Target, arthropod Elongin-B: MDVFLMIRRHKTTIFTDAKENTSVAELKRMIEGILKVRPHDQKLYNQDNEVMEDENTLQDYGIQMSTAKAQAPAQLGLALRDEHGEFEPLEITPYSSPPDLPEVMKNQEAANGQEQVA

Starting nanobody, numbered sequentially along its chain: DVQLVESGGGSVQAGGSLRLSCAASGKTSGIKIMGWFRQAPGKEREGVAAGNVRGDGAYYADSVKGRFTVSLDNAENTVYLQMNSLKPEDTALYYCAASLGRYFVTNAEDGNYYWGQGTQVTVSS

A model of the two together, with the target as the first chain:
């Protein structure tokens, strides 16, 4: 029962699969292996910007084989704790709404190829 | 070890199309994801597109979505990148990459993937 995820934070995107019955806690442990951030310092958001609780499964948030397909993966947001112990704001840019690129970004080619623009 | 050989690069006018191929050989049974990165002169290497080996999952960078399509031929261990509506900004050295992990991360370091030699794509206005 595979589901497909795009987990986004700032310029980083993690594309991966999981199971419908994968817990949010398990997903945070996978992210810890990738980003080296403890699960306690992670906050995950589903496609509706609801906070995902550790004890729940992906399926509990509507992430199912029928809706989180490989060609249309579920979009999850990731926020991390800052140096003050507070979670950073969720900065998810709408997929279909690119901003104007300011002159600064025209001089930084990485921005042109690395992120979905809000 | 896995060896990757790219082909299909070349020069094309803006608006044109190219199709890149990358054939994998060697110990390919562990490959889970194949994809493409590119590097323009004086710029950092960036992830462009990736597909899982089952052929049903794909990632695209925002700058290429809708114009590029990744596909895999599992029988031949080959990944393709169909590039349509090419722009001068797409000019770069394109690298094929193979991942043994079940995830693709856009800020990959060289040690996360097996890499091909690169194939040049040049889009003239």
């Amino acid at each position: 029962m595979d589901v497909f995820l795009m987990i986004r934070r700032h310029k980083t995107t993690i594309f991966t699969d999981a199971k419908e019955n994968t817990s949010v806690a398990e997903l945070k442990r996978m992210i810890e292996g990738i980003l080296k951030v403890r699960p306690h310092d992670q906050k995950l958001y589903n496609q509706d910007n609801e906070v995902m609780e550790d004890e729940n499964t992906l399926q509990d948030y509507g992430i199912q084989m029928s809706t989180a397909k490989a060609q249309a993966p579920a979009q999850l947001g990731l926020a991390l704790r800052d140096e003050h112990g507070e979670f950073e704001p969720l900065e998810i840019t709408p997929y279909s709404s690119p901003p104007d690129l300011p002159e600064v970004m025209k001089n930084q080619e990485a921005a042109n190829g690395q992120e979905q623009v809000a | 070890d896995v060896q990757l050989v790219e082909s299909g690069g070349g020069s094309v006018q803006a608006g044109g199309s190219l199709r890149l191929s990358c054939a994998a050989s060697g110990k390919t049974s562990g490959i889970k994801i194949m994809g493409w990165f590119r590097q323009a002169p004086g710029k950092e290497r960036e992830g462009v597109a990736a597909g899982n080996v089952r052929g049903d999952g794909a990632y695209y960078a925002d700058s290429v979505k809708g114009r590029f399509t990744v596909s895999l031929d599992n029988a031949e261990n080959t990944v393709y990148l169909q590039m349509n509506s090419l722009k001068p900004e797409d000019t770069a050295l394109y690298y094929c990459a193979a991942s043994l992990g079940r995830y693709f991360v856009t800020n990959a370091e060289d040690g996360n993937y097996y890499w091909g030699q690169g194939t040049q794509v040049t889009v003239s206005s």

All complexes described here were modelled, and all binding outcomes were computed from them rather than measured.

The changes p.Asp56Ser and p.Tyr103Val left the binder's predicted hold on the target about as it was, and the starting design remained the running best. In CDR3, Val103 kept the tyrosine's packing against target Ile34 and added target Thr16, suggesting that a smaller hydrophobic group could serve there. In CDR2, a marginal contact at position 56 disappeared. The pose shifted and lost some polar contacts, including the salt bridge from binder Arg54 to target Asp2.

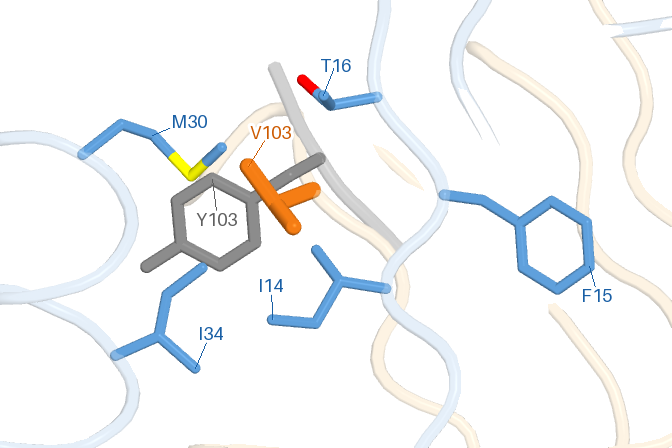
p.Tyr103Val near target Ile14, Thr16 and Ile34, with the old side chain gray, the new one orange and target residues blue. Dashes in these pictures mark polar contacts in a single prediction; the discussion ignores those that don't recur across predictions.

The sequence containing p.Asp56Asn, p.Gly57Ile, p.Tyr59Leu and p.Val105Pro was predicted to bind far more loosely than the running best and could not be placed reliably. Binder Tyr59 had rested on target Met6, Thr13 and Phe15, and binder Val105 on target Ile14 and Ile34. Losing the aromatic ring or constraining CDR3 with proline may have disturbed these contacts.

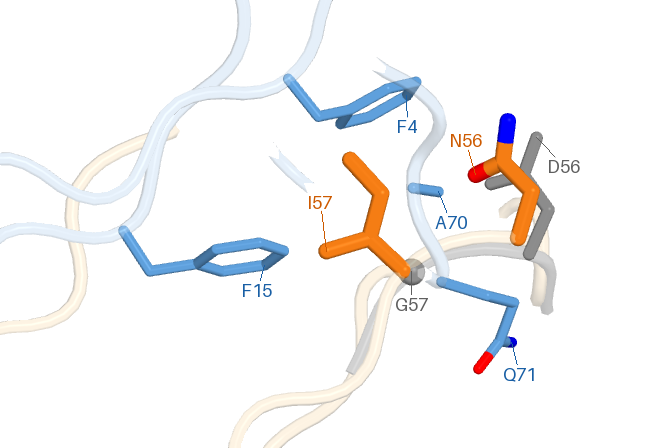
p.Asp56Asn and p.Gly57Ile, overlaid on the earlier pose, near target Phe4, Phe15, Ala70 and Gln71.

Following p.Phe104Leu and p.Asn107Leu in CDR3, predicted binding was greatly reduced, with no dependable pose. Binder Phe104 had formed a backbone hydrogen bond with target Phe15, and binder Asn107 a hydrogen bond to target Thr12. Leucine retains the backbone groups but supplies neither a ring nor a polar side chain.

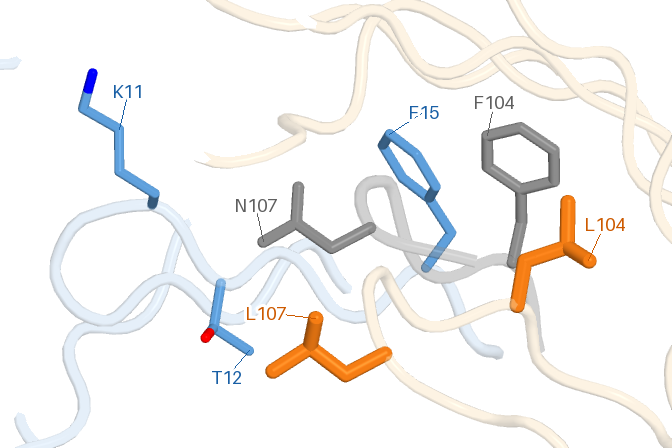
p.Phe104Leu and p.Asn107Leu near target Lys11, Thr12 and Phe15.

The computed consequence of p.Arg102Leu and p.Thr106Gln was weakened binding, and the pose was uncertain. Leucine could not reproduce the salt bridge from binder Arg102 to target Asp17. Binder Thr106 had packed on target Thr13 and hydrogen-bonded to the backbone there and at target Lys11, an arrangement that the longer glutamine may have fitted poorly.

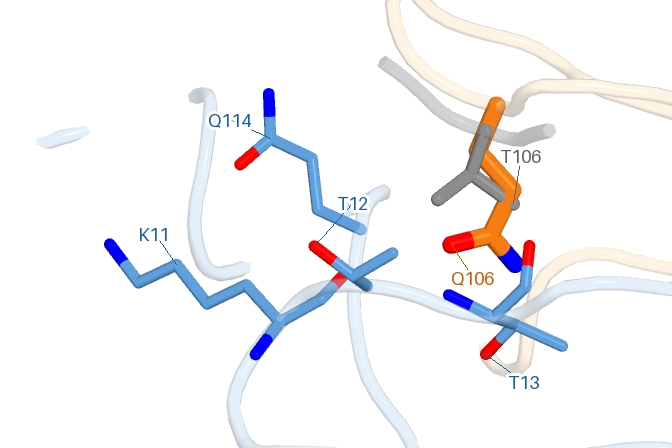
p.Thr106Gln, overlaid on the earlier pose, near target Lys11, Thr12 and Thr13.

Bearing p.Asn52Gly, p.Asp56Gly, p.Gly57Arg and p.Tyr59Phe, the binder was predicted to bind less strongly and had no well-defined pose. Of these CDR2 positions, only Tyr59 had made substantial contact, and phenylalanine preserved its ring. A bulky charge near target Phe15, or added flexibility from the new glycines, may have been responsible.

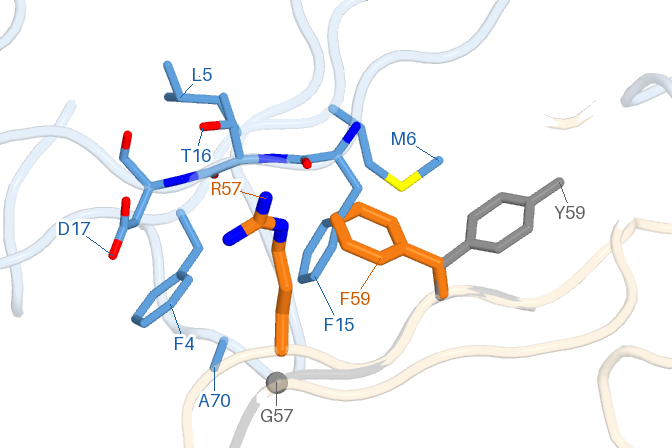
p.Gly57Arg and p.Tyr59Phe, overlaid on the earlier pose, near target Phe4, Met6, Phe15 and Ala70.

The mutant with p.Asp56Glu and p.Tyr59Asn was expected to bind much worse, and its placement was unresolved. Position 56, at the margin of the interface, kept its charge. The small, polar Asn59 seemed the likelier cause, being ill suited to covering target Met6 and Phe15.

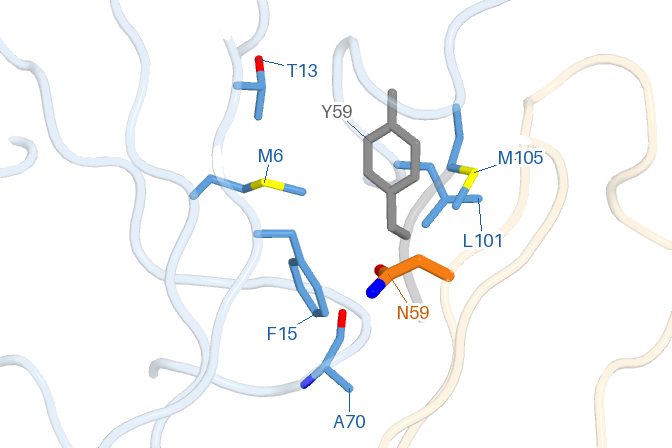
p.Tyr59Asn near target Met6, Thr13 and Phe15.

The pair p.Phe104Asn and p.Asn107Ile left the predicted hold far looser than that of the running best, without a credible pose. As with the leucine pair, the binder lost both its ring beside target Phe15 and its polar partner for target Thr12, so the two effects remained inseparable.

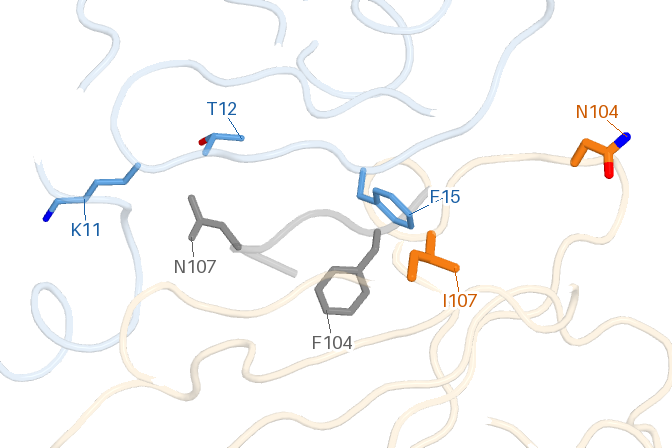
p.Phe104Asn and p.Asn107Ile, overlaid on the earlier pose, near target Lys11, Thr12 and Phe15.

The sequence containing p.Ile33Phe, p.Gly55Trp, p.Gly57Ala and p.Ala58Thr was predicted to bind far more tightly and became the running best. In CDR1, Phe33 reached target Phe15, which the isoleucine had not steadily contacted. In CDR2, Ala57 packed against target Phe4 and Phe15, whereas Trp55 and Thr58 contributed little direct contact. Fuller coverage of these target rings plausibly explained the gain, although no change was tested alone. In the shifted pose, binder Asp110 met target Leu35, and binder Asn107 lost its bond to target Thr12.

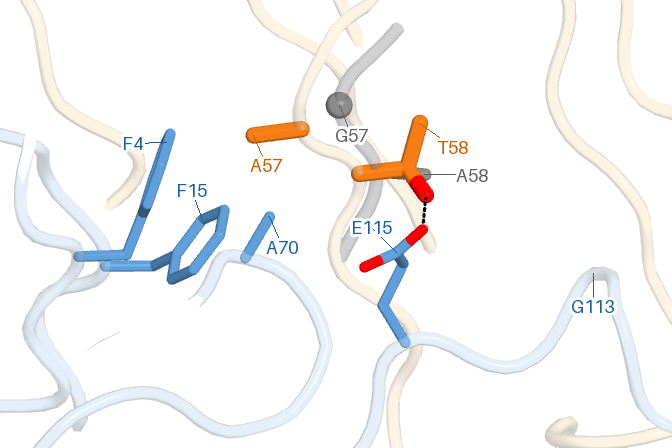
p.Gly57Ala and p.Ala58Thr near target Phe4, Phe15 and Ala70, with the old binder overlaid on the new pose.

Following p.Asp56Asn and p.Val105Tyr, predicted binding was enhanced, and this mutant became the running best. Binder Asp56 had lain close to the like-charged target Asp2; the neutral asparagine presumably relieved that repulsion, and it formed a backbone hydrogen bond with target Gln71. Binder Tyr105 extended the valine's packing to target Thr12, Thr13 and Leu35. As the pose adjusted, binder Trp55 settled against target Asp2, binder Thr58 paired with the backbone of target Ala70, and binder Asp110 left target Leu35.

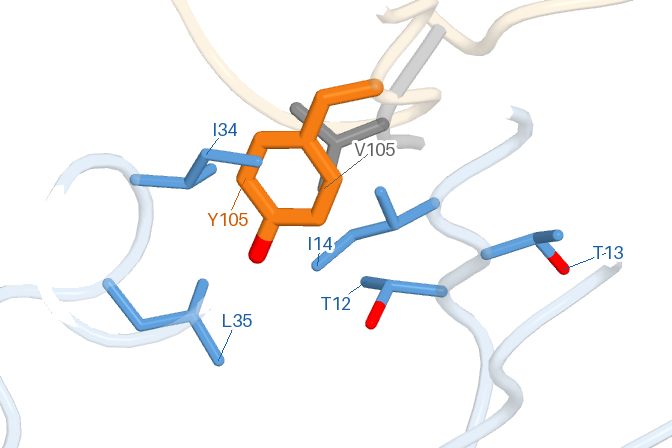
p.Val105Tyr near target Thr12, Thr13, Ile14, Ile34 and Leu35.

The computed consequence of p.Tyr105Val and p.Asp110Leu was strengthened binding, and both were carried into the running best. The restored Val105 packed only on target Ile14, while Leu110 brushed target Thr12, Ile34 and Leu35, where the aspartate had made no steady contact. Removing a charge near this hydrophobic patch may have helped, but the contacts alone did not explain the gain.

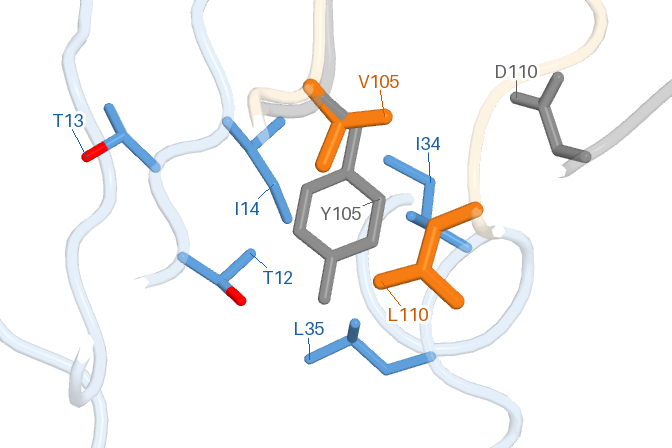
p.Tyr105Val and p.Asp110Leu near target Thr12, Ile14, Ile34 and Leu35.

Bearing p.Arg102Leu and p.Tyr103Arg, the binder was predicted to bind far less strongly. Leu102 gave up the salt bridge to target Asp17 and the backbone hydrogen bond to target Thr16. In a shifted pose, Arg103 packed against target Ile14, Thr16, Met30 and Ile34, more broadly than the tyrosine had. This put a charge in largely nonpolar surroundings and evidently did not offset the losses.

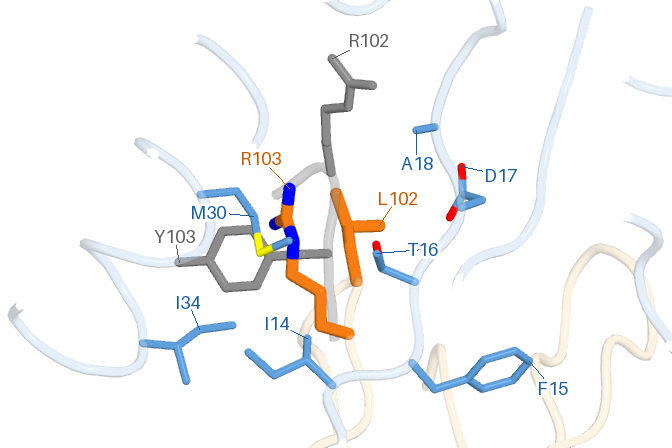
p.Arg102Leu and p.Tyr103Arg near target Ile14, Thr16, Asp17, Met30 and Ile34.

The mutant with p.Tyr59His, p.Tyr103Arg, p.Phe104Glu and p.Leu110Ile was expected to bind much worse and gave no trustworthy pose. Binder Phe104 had by then been packing on target Phe15 as well as pairing with its backbone. Polar or charged replacements for the aromatic residues facing target Met6, Phe15 and Ile34 probably mattered more than the conservative change at 110.

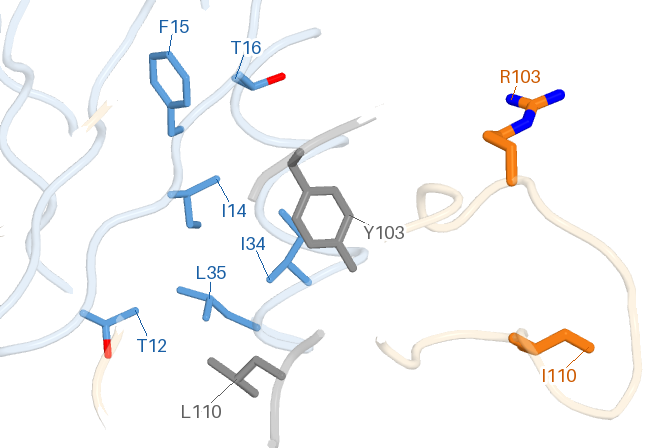
p.Tyr103Arg and p.Leu110Ile, overlaid on the earlier pose, near target Ile14, Thr16, Ile34 and Leu35.

Together, p.Asn56Arg, p.Val105Leu, p.Thr106Ala and p.Asn107Phe left the predicted hold far looser, with the binder's position undetermined. Alanine lacked the hydroxyl and branching of binder Thr106, which had fitted against target Thr13. The larger residues might also have disturbed contacts with target Gln71 and Ile14 or crowded target Thr12.

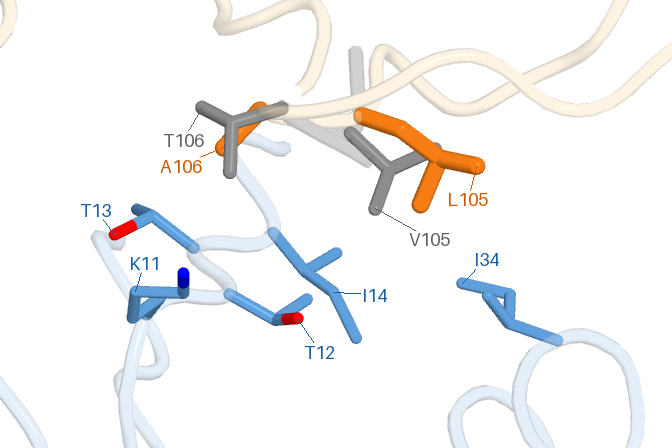
p.Val105Leu and p.Thr106Ala, overlaid on the earlier pose, near target Thr12, Thr13 and Ile14.

The sequence containing p.Phe33Trp, p.Thr106Leu, p.Asn107Gln and p.Leu110Ile was predicted to bind more loosely despite several new contacts. Trp33 stayed on target Phe15, Gln107 hydrogen-bonded to target Thr12, and Ile110 packed on target Ile34 and Leu35. Leu106 kept the backbone pairing with target Thr13 and reached target Phe15, but lost the threonine's additional hydrogen bond. The pose moved, separating binder Ala57 from target Phe4 and Phe15 and breaking the bond between binder Thr58 and target Ala70. Extra bulk around target Phe15 may have displaced CDR2.

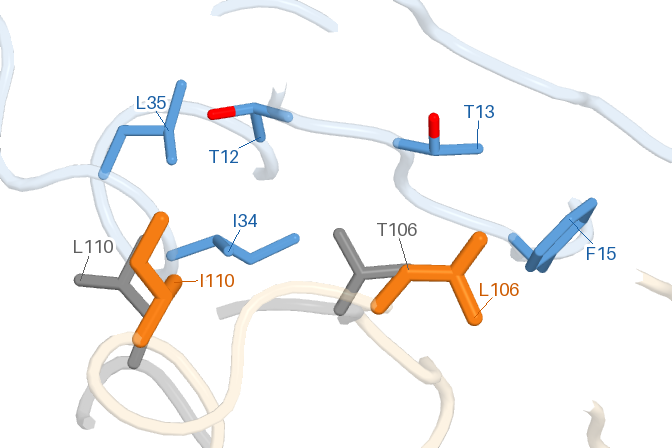
p.Thr106Leu and p.Leu110Ile near target Thr13, Phe15, Ile34 and Leu35, with the old binder overlaid on the new pose.

Following p.Tyr59Asp and p.Thr106Leu, predicted binding was sharply reduced and no reliable pose emerged. Leu106 had been compatible with a defined pose in the preceding mutant. Suspicion therefore fell mainly on Asp59, which replaced a ring with a charge beside target Met6 and Phe15.

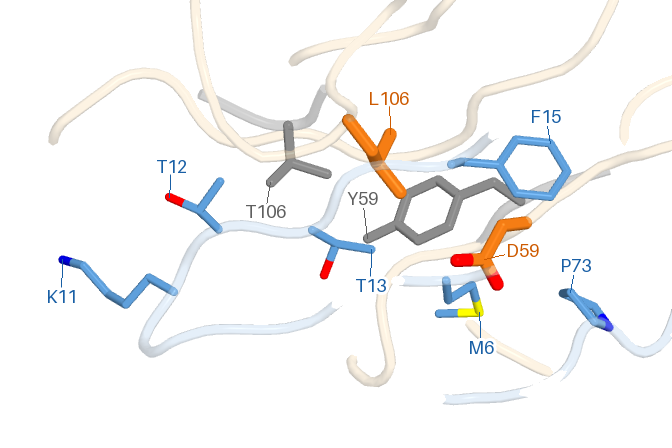
p.Tyr59Asp and p.Thr106Leu, overlaid on the earlier pose, near target Met6, Thr13 and Phe15.

The computed consequence of p.Phe33Ile and p.Tyr103Gly was greatly weakened binding. Ile33 made no steady contact with target Phe15, and Gly103 had no side chain to cover target Ile34, although binder Val105 now reached it. Backbone hydrogen bonds from binder Thr58 to target Ala70 and from binder Arg102 to target Thr16 also disappeared, suggesting that the lost packing had helped to position the loops.

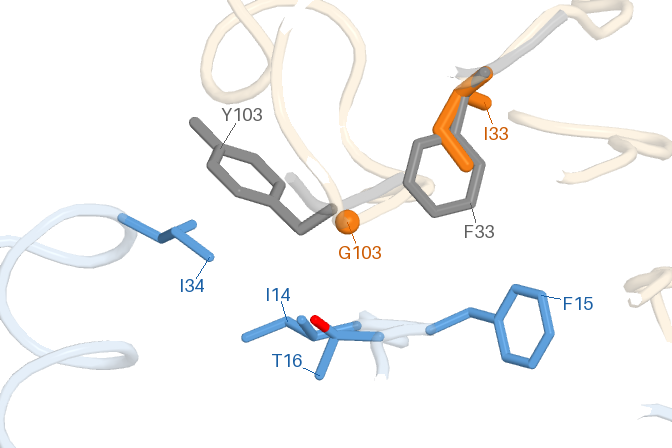
p.Phe33Ile and p.Tyr103Gly near target Ile14, Phe15, Thr16 and Ile34.

The best design overall carried p.Ile33Phe, p.Gly55Trp, p.Asp56Asn, p.Gly57Ala, p.Ala58Thr and p.Asp110Leu. It had a confidently modelled interface and was predicted to bind far better than the starting nanobody.

Its sequence was: DVQLVESGGGSVQAGGSLRLSCAASGKTSGIKFMGWFRQAPGKEREGVAAGNVRWNATYYADSVKGRFTVSLDNAENTVYLQMNSLKPEDTALYYCAASLGRYFVTNAELGNYYWGQGTQVTVSS

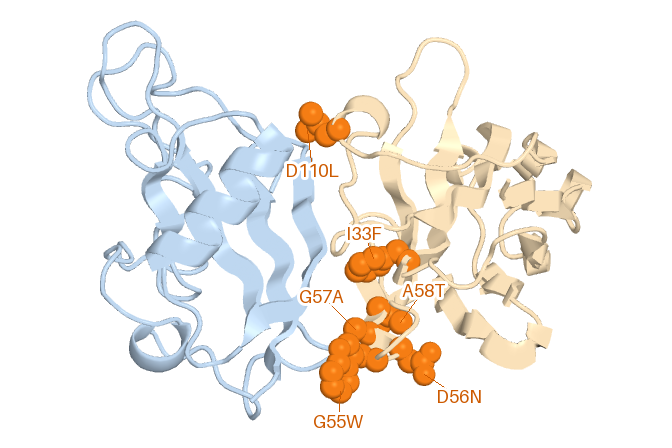
The final complex, with the target pale blue, the binder pale orange and side chains differing from the start as orange spheres.

The predictions favored a binder that surrounded target Phe15 with aromatic residues at 33, 59 and 104 and a small alanine at 57, with Tyr59 also covering target Met6 and Thr13. They favored CDR3 backbone pairing with target Thr13 and Phe15 through binder Thr106 and Phe104, a positive charge at 102 opposite target Asp17, and hydrophobic side chains at 103 and 105 against target Ile34 and Ile14. In CDR2, the preferred arrangement placed Trp55 on target Asp2 and Phe4, a neutral Asn56 at target Gln71 and Thr58 along the backbone of target Ala70. At the periphery, binder Leu110 lay near target Ile34 and Leu35, and framework Asp62 formed a salt bridge with target Arg8.

Because changes were always combined, individual preferences remained inferences. The models argued against replacing Tyr59, Arg102, Phe104 or Thr106, against arginine or glycine at 103, against bulky residues at 57, and against a negative charge at 56 beside target Asp2.